A helix lying beside an exposed strand edge poses two chemical problems at once. The backbone of the strand offers hydrogen bonds only to a partner in the right register, while the helix presents a mixture of greasy and charged side chains, and charges are costly to strip of water. A nanobody faced such a site on a cation transport ATPase from Alphaproteobacteria.

Target sequence: MSTTENLWRFARQTRIAHHIPGRVRLKLDGQAEGAAAEVRNFIDAASRAAGIRSINVNPLARSCVVEYDPAQIAPSAWQDIVDGTRSPHAERLLQALAGT

Starting nanobody: EVQLLESGGGEVQPGGSLRLSCAASGFTFSSSVMSWYRQAPGKQREWVSTIDSAGFTSYAESVKGRFTISRDNAKNTLYLQMSSLRAEDTAVYYCAKSKTGGITVSKDGDGIEYWGQGTLVTVKP

Residues are numbered sequentially along each chain, without an antibody numbering scheme. Every structure here, and every gain, loss or lack of change in binding, was computed rather than measured.

In the starting model, the binder's CDR3 loop paired with the backbone of target Arg53, Ile55 and Val57, while CDR2 and framework Trp47 met the target helix around Arg40 and Ile43. Each trial was made from the parent, meaning the best design up to that point, and compared with it.

The first trial put leucine in place of Phe56 in CDR2 and serine in place of Gly101 in CDR3, and predicted binding was far weaker. The phenylalanine had rested against target Arg40, and the glycine backbone had hydrogen-bonded to target Asn56. The variant could not be placed reliably on the target, and neither mutation could be singled out as the cause.

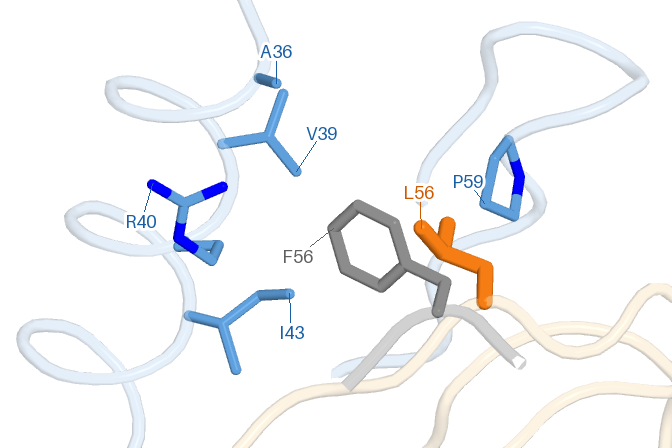
Leucine in place of Phe56 near target Val39, Arg40 and Pro59, with the old side chain gray, the new one orange and target residues blue. These views use one predicted model apiece and draw its polar contacts as dashes; the text goes by what most predictions agree on, which may be fewer bonds.

Tryptophan in place of Phe56, together with phenylalanine in place of Ile103 in CDR3, gave a poorer predicted binder. Ile103 had touched target Ile43 while pairing with the backbone of target Val57. The larger side chains may have crowded the interface, but there was no dependable model of their contacts.

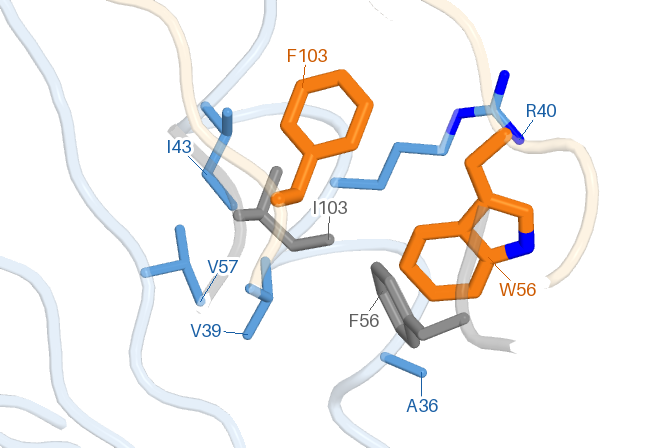
Tryptophan in place of Phe56 and phenylalanine in place of Ile103, with target Arg40, Ile43 and Val57.

With phenylalanine in place of Ser58 in CDR2, predicted affinity decreased. The small serine had sat against target Ile43. No convincing bound arrangement emerged for the variant, perhaps because that space could not hold a ring.

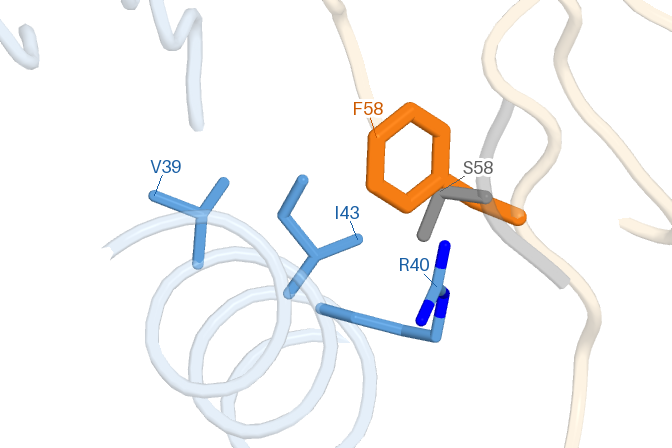
Phenylalanine in place of Ser58, with target Val39, Arg40 and Ile43.

Tyrosine in place of Thr57 and alanine in place of Ser58, both in CDR2, were together predicted to boost binding. The tyrosine kept the backbone hydrogen bond to target Arg40 and also lay against that residue, as aromatic rings often do with arginine. The alanine retained the contact with target Ile43, offering it a less polar neighbour, and binder Phe56 gained a contact with target Val39. Either mutation or both could have been responsible, and the pair was carried forward.

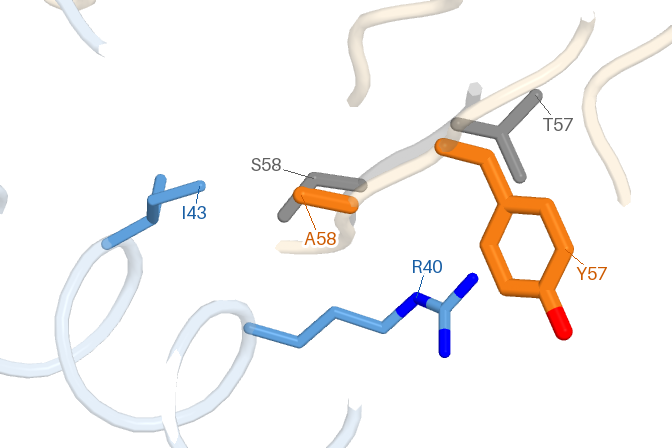
Tyrosine in place of Thr57 and alanine in place of Ser58, with target Arg40 and Ile43.

On this parent, tryptophan in place of Phe56 was predicted to be neutral. The larger ring kept contacts with target Val39, Arg40 and Pro59 and added Ile43, but binder Tyr57 no longer lay against target Arg40. The gain and loss may have cancelled, and Phe56 stayed.

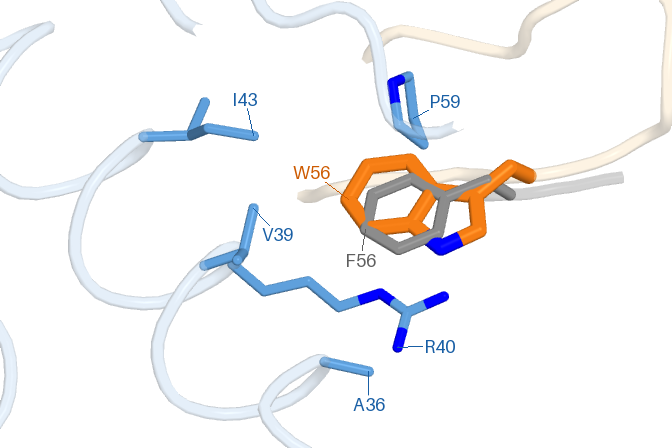
Tryptophan in place of Phe56, with target Val39, Arg40, Ile43 and Pro59.

Serine in place of Asp110 in CDR3 increased predicted affinity. The aspartate had made no lasting contact, and the serine only grazed target Ser54 and Glu67. Such light contact explained little, although removing a negative charge near that glutamate may have eased repulsion. Ser110 joined the parent.

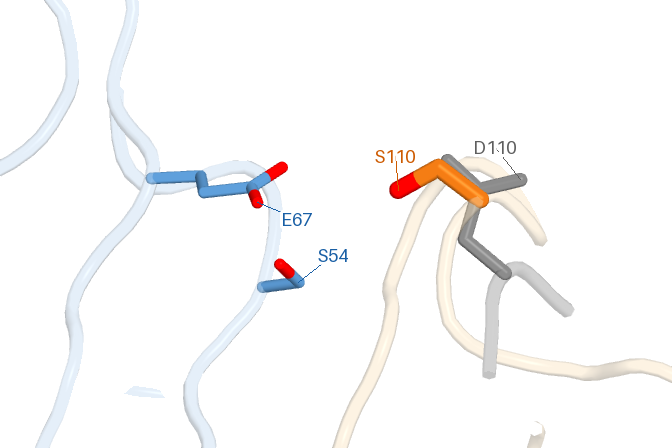
Serine in place of Asp110, with target Ser54 and Glu67.

Tyrosine in place of Phe56 left predicted binding essentially unchanged. Both rings rested on target Arg40 and Pro59, so the added hydroxyl appeared to contribute little. The parent kept its phenylalanine.

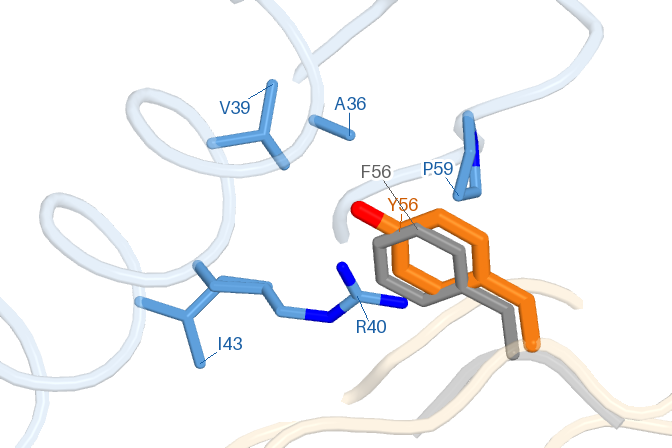
Tyrosine in place of Phe56, with target Arg40 and Pro59.

Isoleucine in place of Asp52 in CDR2 was predicted to be strongly deleterious. The aspartate had only brushed target Pro59, and the isoleucine made no persistent contact, so their own contacts did not explain so large a change. Binder Tyr57 did lose its packing against target Arg40, suggesting that Asp52 helped to shape the loop.

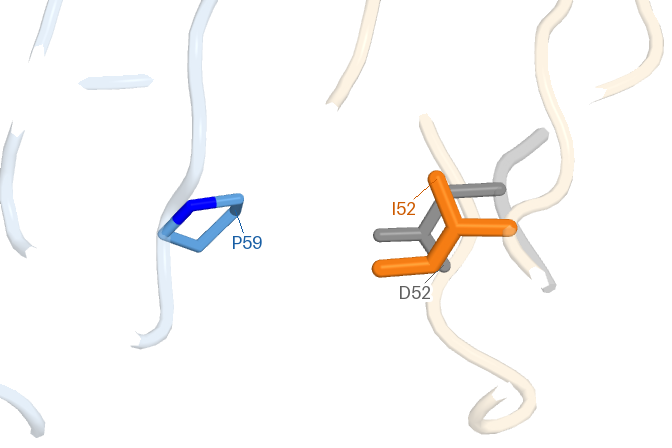
Isoleucine in place of Asp52, with target Pro59.

With glycine in place of Asp108 in CDR3, predicted binding was weaker. A marginal contact with target Arg53 disappeared, although binder Ser106 settled against target Ser54. The mutation may have removed an attraction between opposite charges, or made the loop more flexible and thus costlier to order.

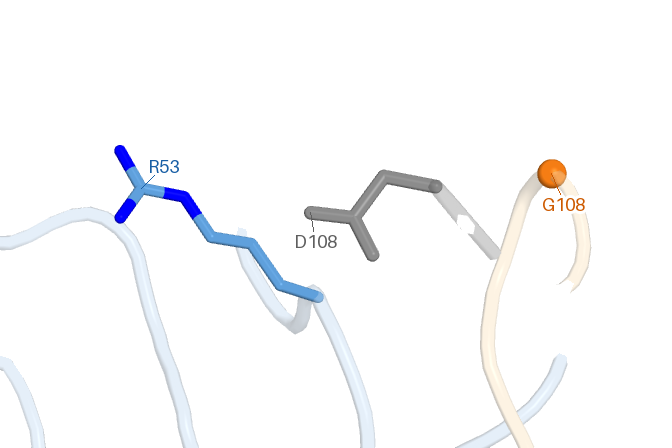
Glycine in place of Asp108, with target Arg53.

Threonine in place of Tyr57, combined with leucine in place of Ile103, made a much poorer predicted binder. The threonine held the backbone hydrogen bond to target Arg40 but lost the packing supplied by the ring. The leucine preserved the contact with target Ile43 and the backbone pairing with target Val57, and also leaned on that valine. The visible loss was at binder position 57, but a cost from leucine's different branching could not be excluded.

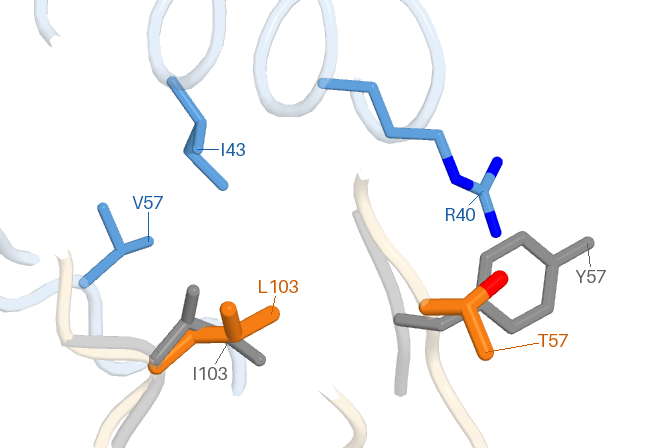
Threonine in place of Tyr57 and leucine in place of Ile103, with target Arg40, Ile43 and Val57.

Tryptophan in place of Ile103 sharply decreased predicted affinity. Isoleucine had linked target Ile43 on the helix with Val57 on the strand, whereas the variant yielded no trustworthy complex. The indole was probably too bulky for that junction.

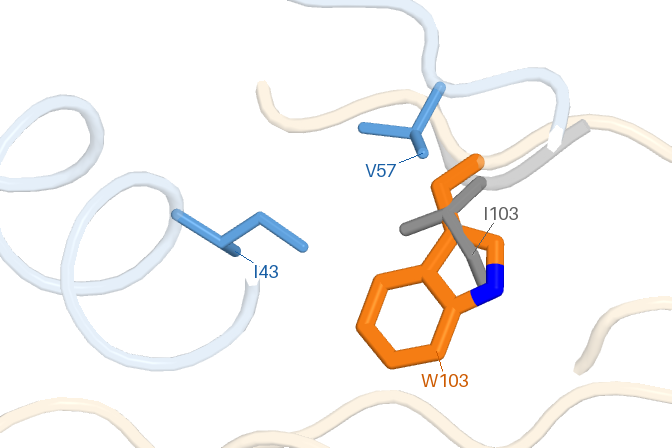
Tryptophan in place of Ile103, with target Ile43 and Val57.

Tyrosine in place of Gly102 and serine in place of Ile103 were jointly predicted to diminish binding greatly. The glycine had skimmed target Asn56, Val57 and Asn58, and the isoleucine had covered target Ile43. The new contacts were uncertain, so added bulk at one position and lost hydrophobic surface at the other both remained plausible causes.

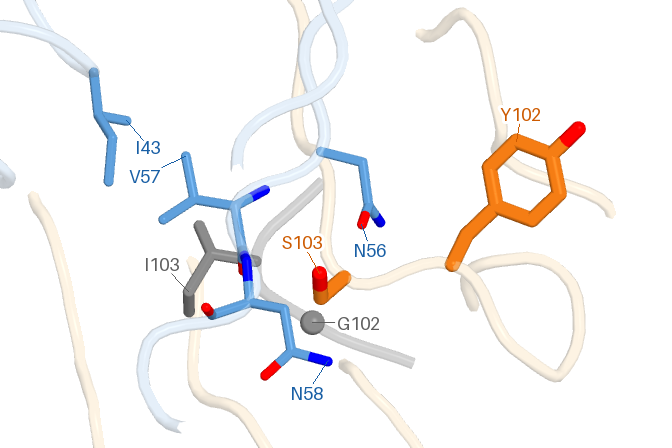
Tyrosine in place of Gly102 and serine in place of Ile103, laid onto the parent's pose, with target Ile43, Asn56, Val57 and Asn58.

With aspartate in place of Ser106 in CDR3, predicted binding was much weaker. The serine had made only glancing contact with target Arg53 and Ser54, and the variant's position on the target was unresolved. A nearby arginine was apparently not enough to make an acid welcome.

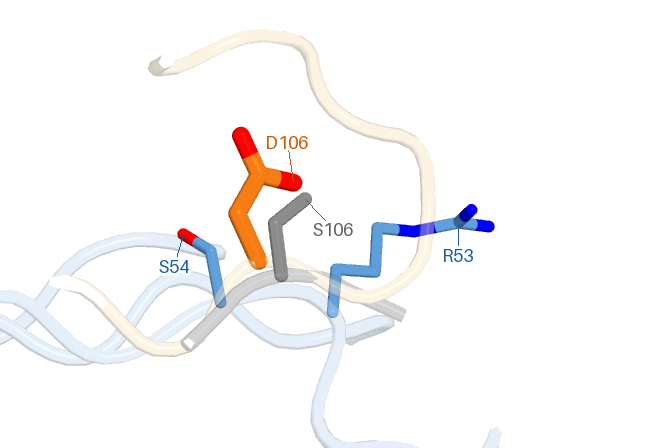
Aspartate in place of Ser106, with target Arg53 and Ser54.

Proline in place of Gly102 plus lysine in place of Val105, both in CDR3, was predicted to be highly deleterious. The valine had nestled against target Ser47 and Ile55 and paired with the backbone of the latter. No reliable complex was obtained, but proline could have distorted the loop, and lysine could have brought a charge into a largely nonpolar contact.

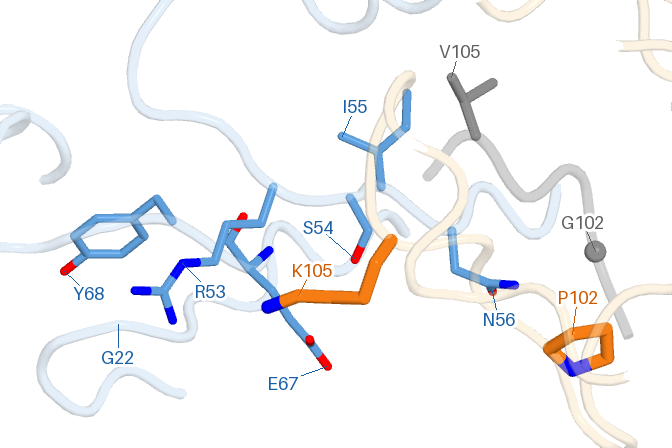
Proline in place of Gly102 and lysine in place of Val105, laid onto the parent's pose, with target Ser54, Ile55 and Asn56.

Alanine in place of Val105 decreased predicted affinity. The backbone bond to target Ile55 survived, but the side-chain contacts with target Ser47 and Ile55 did not. Binder Lys107 also lost a hydrogen bond to the backbone of target Ile52, while binder Ser106 gained contact with target Ser54. Valine's two extra carbons thus seemed to supply something that backbone pairing alone could not.

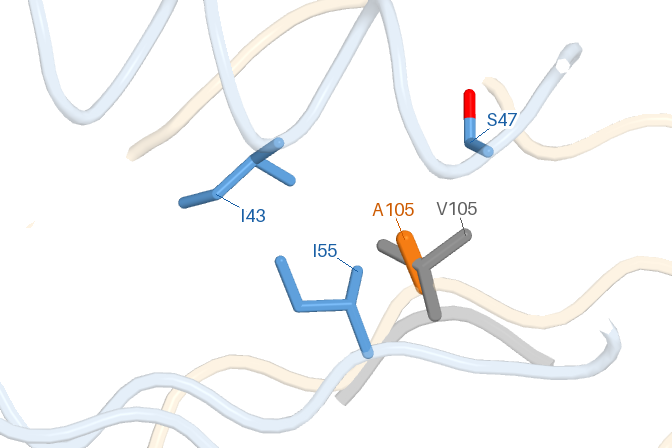
Alanine in place of Val105, with target Ile43, Ser47 and Ile55.

Arginine in place of Ser106 produced a far poorer predicted binder. The serine's light touch on target Arg53 and Ser54 gave way to a complex too uncertain to interpret. Since aspartate had fared similarly, the position probably needed a small, uncharged residue.

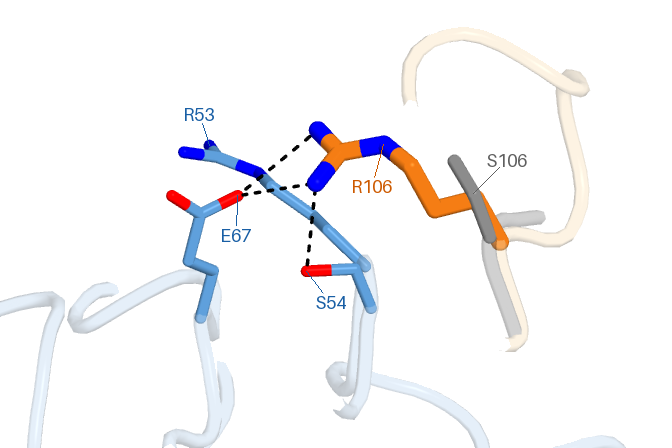
Arginine in place of Ser106, with target Arg53, Ser54 and Glu67.

Alanine in place of Tyr57 was predicted to diminish binding. The backbone hydrogen bond to target Arg40 remained, while the packing against it vanished. This single mutation isolated the tyrosine side chain and supported a role for its ring.

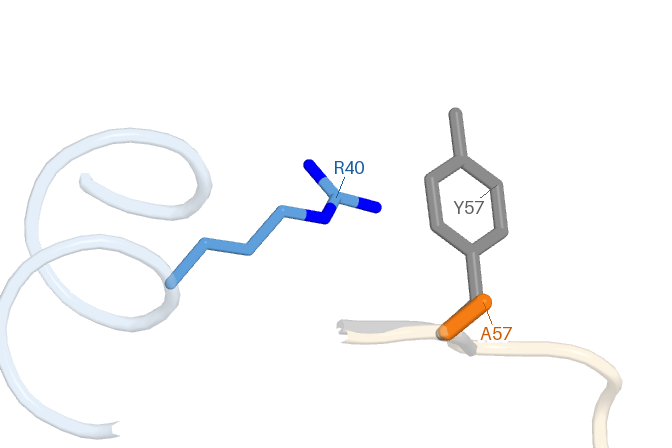
Alanine in place of Tyr57, with target Arg40.

With glutamine in place of Lys107 in CDR3, predicted binding was stronger. The lysine had touched target Ser47, hydrogen-bonded to the backbone of target Ala49 and Ile52, and paired its own backbone with that of target Arg53. Glutamine kept all of these, added hydrogen bonds to the backbone of target Ala46 and Ser47, and rested against target Arg48. A neutral amide can both donate and accept hydrogen bonds, which may have suited the exposed backbone at the end of the helix. Nearby, binder Val105 gained contact with target Ile43, binder Asp108 settled against target Arg53, and binder Ser110 hydrogen-bonded to target Ser54. The mutation was kept.

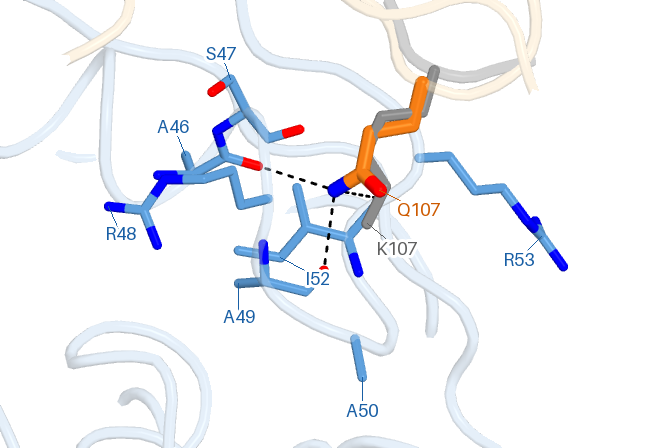
Glutamine in place of Lys107, with target Ala46, Ser47, Arg48, Ala49, Ile52 and Arg53.

The best design overall differed from the start by Tyr57, Ala58, Gln107 and Ser110. It was a far better predicted binder than the starting nanobody, although its interface was modelled with only moderate confidence.

Final sequence: EVQLLESGGGEVQPGGSLRLSCAASGFTFSSSVMSWYRQAPGKQREWVSTIDSAGFYAYAESVKGRFTISRDNAKNTLYLQMSSLRAEDTAVYYCAKSKTGGITVSQDGSGIEYWGQGTLVTVKP

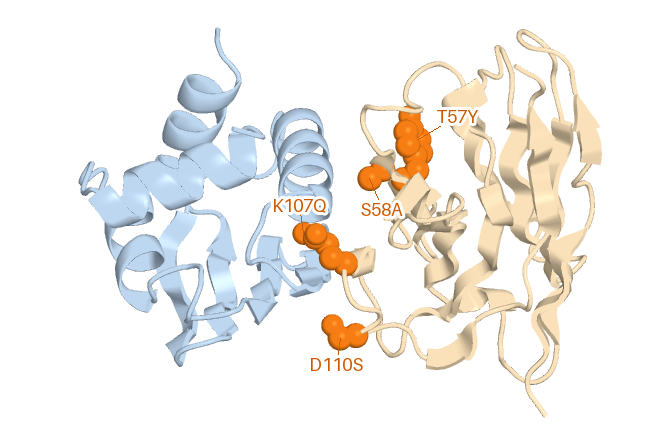
The whole final complex, with the target pale blue, the binder pale orange and the side chains that differ from the start as orange spheres.

Along the target strand, the predictions favored a CDR3 that paired its backbone through positions 103, 105 and 107, while binder Thr100, Gly101 and Thr104 hydrogen-bonded to target Asn56. The preferred side chains were branched and hydrophobic at Ile103 and Val105, small and neutral at Ser106, and an amide at Gln107. Aspartate did better than glycine at binder position 108, but serine did better than aspartate at 110.

Against the helix, they favored a ring at binder position 56, where phenylalanine, tyrosine and tryptophan were comparable, along with Tyr57 over target Arg40 and a small residue at 58 beside target Ile43. Binder Trp47 also lay on this helix but was never varied, and binder Asp52 was worth keeping despite its scant contact. The predictions argued against bulky rings at binder positions 58 and 103, either charge at 106, and trimming Tyr57 or Val105 to alanine. The glycines at 101 and 102 were changed only alongside other mutations, so keeping them was the cautious choice.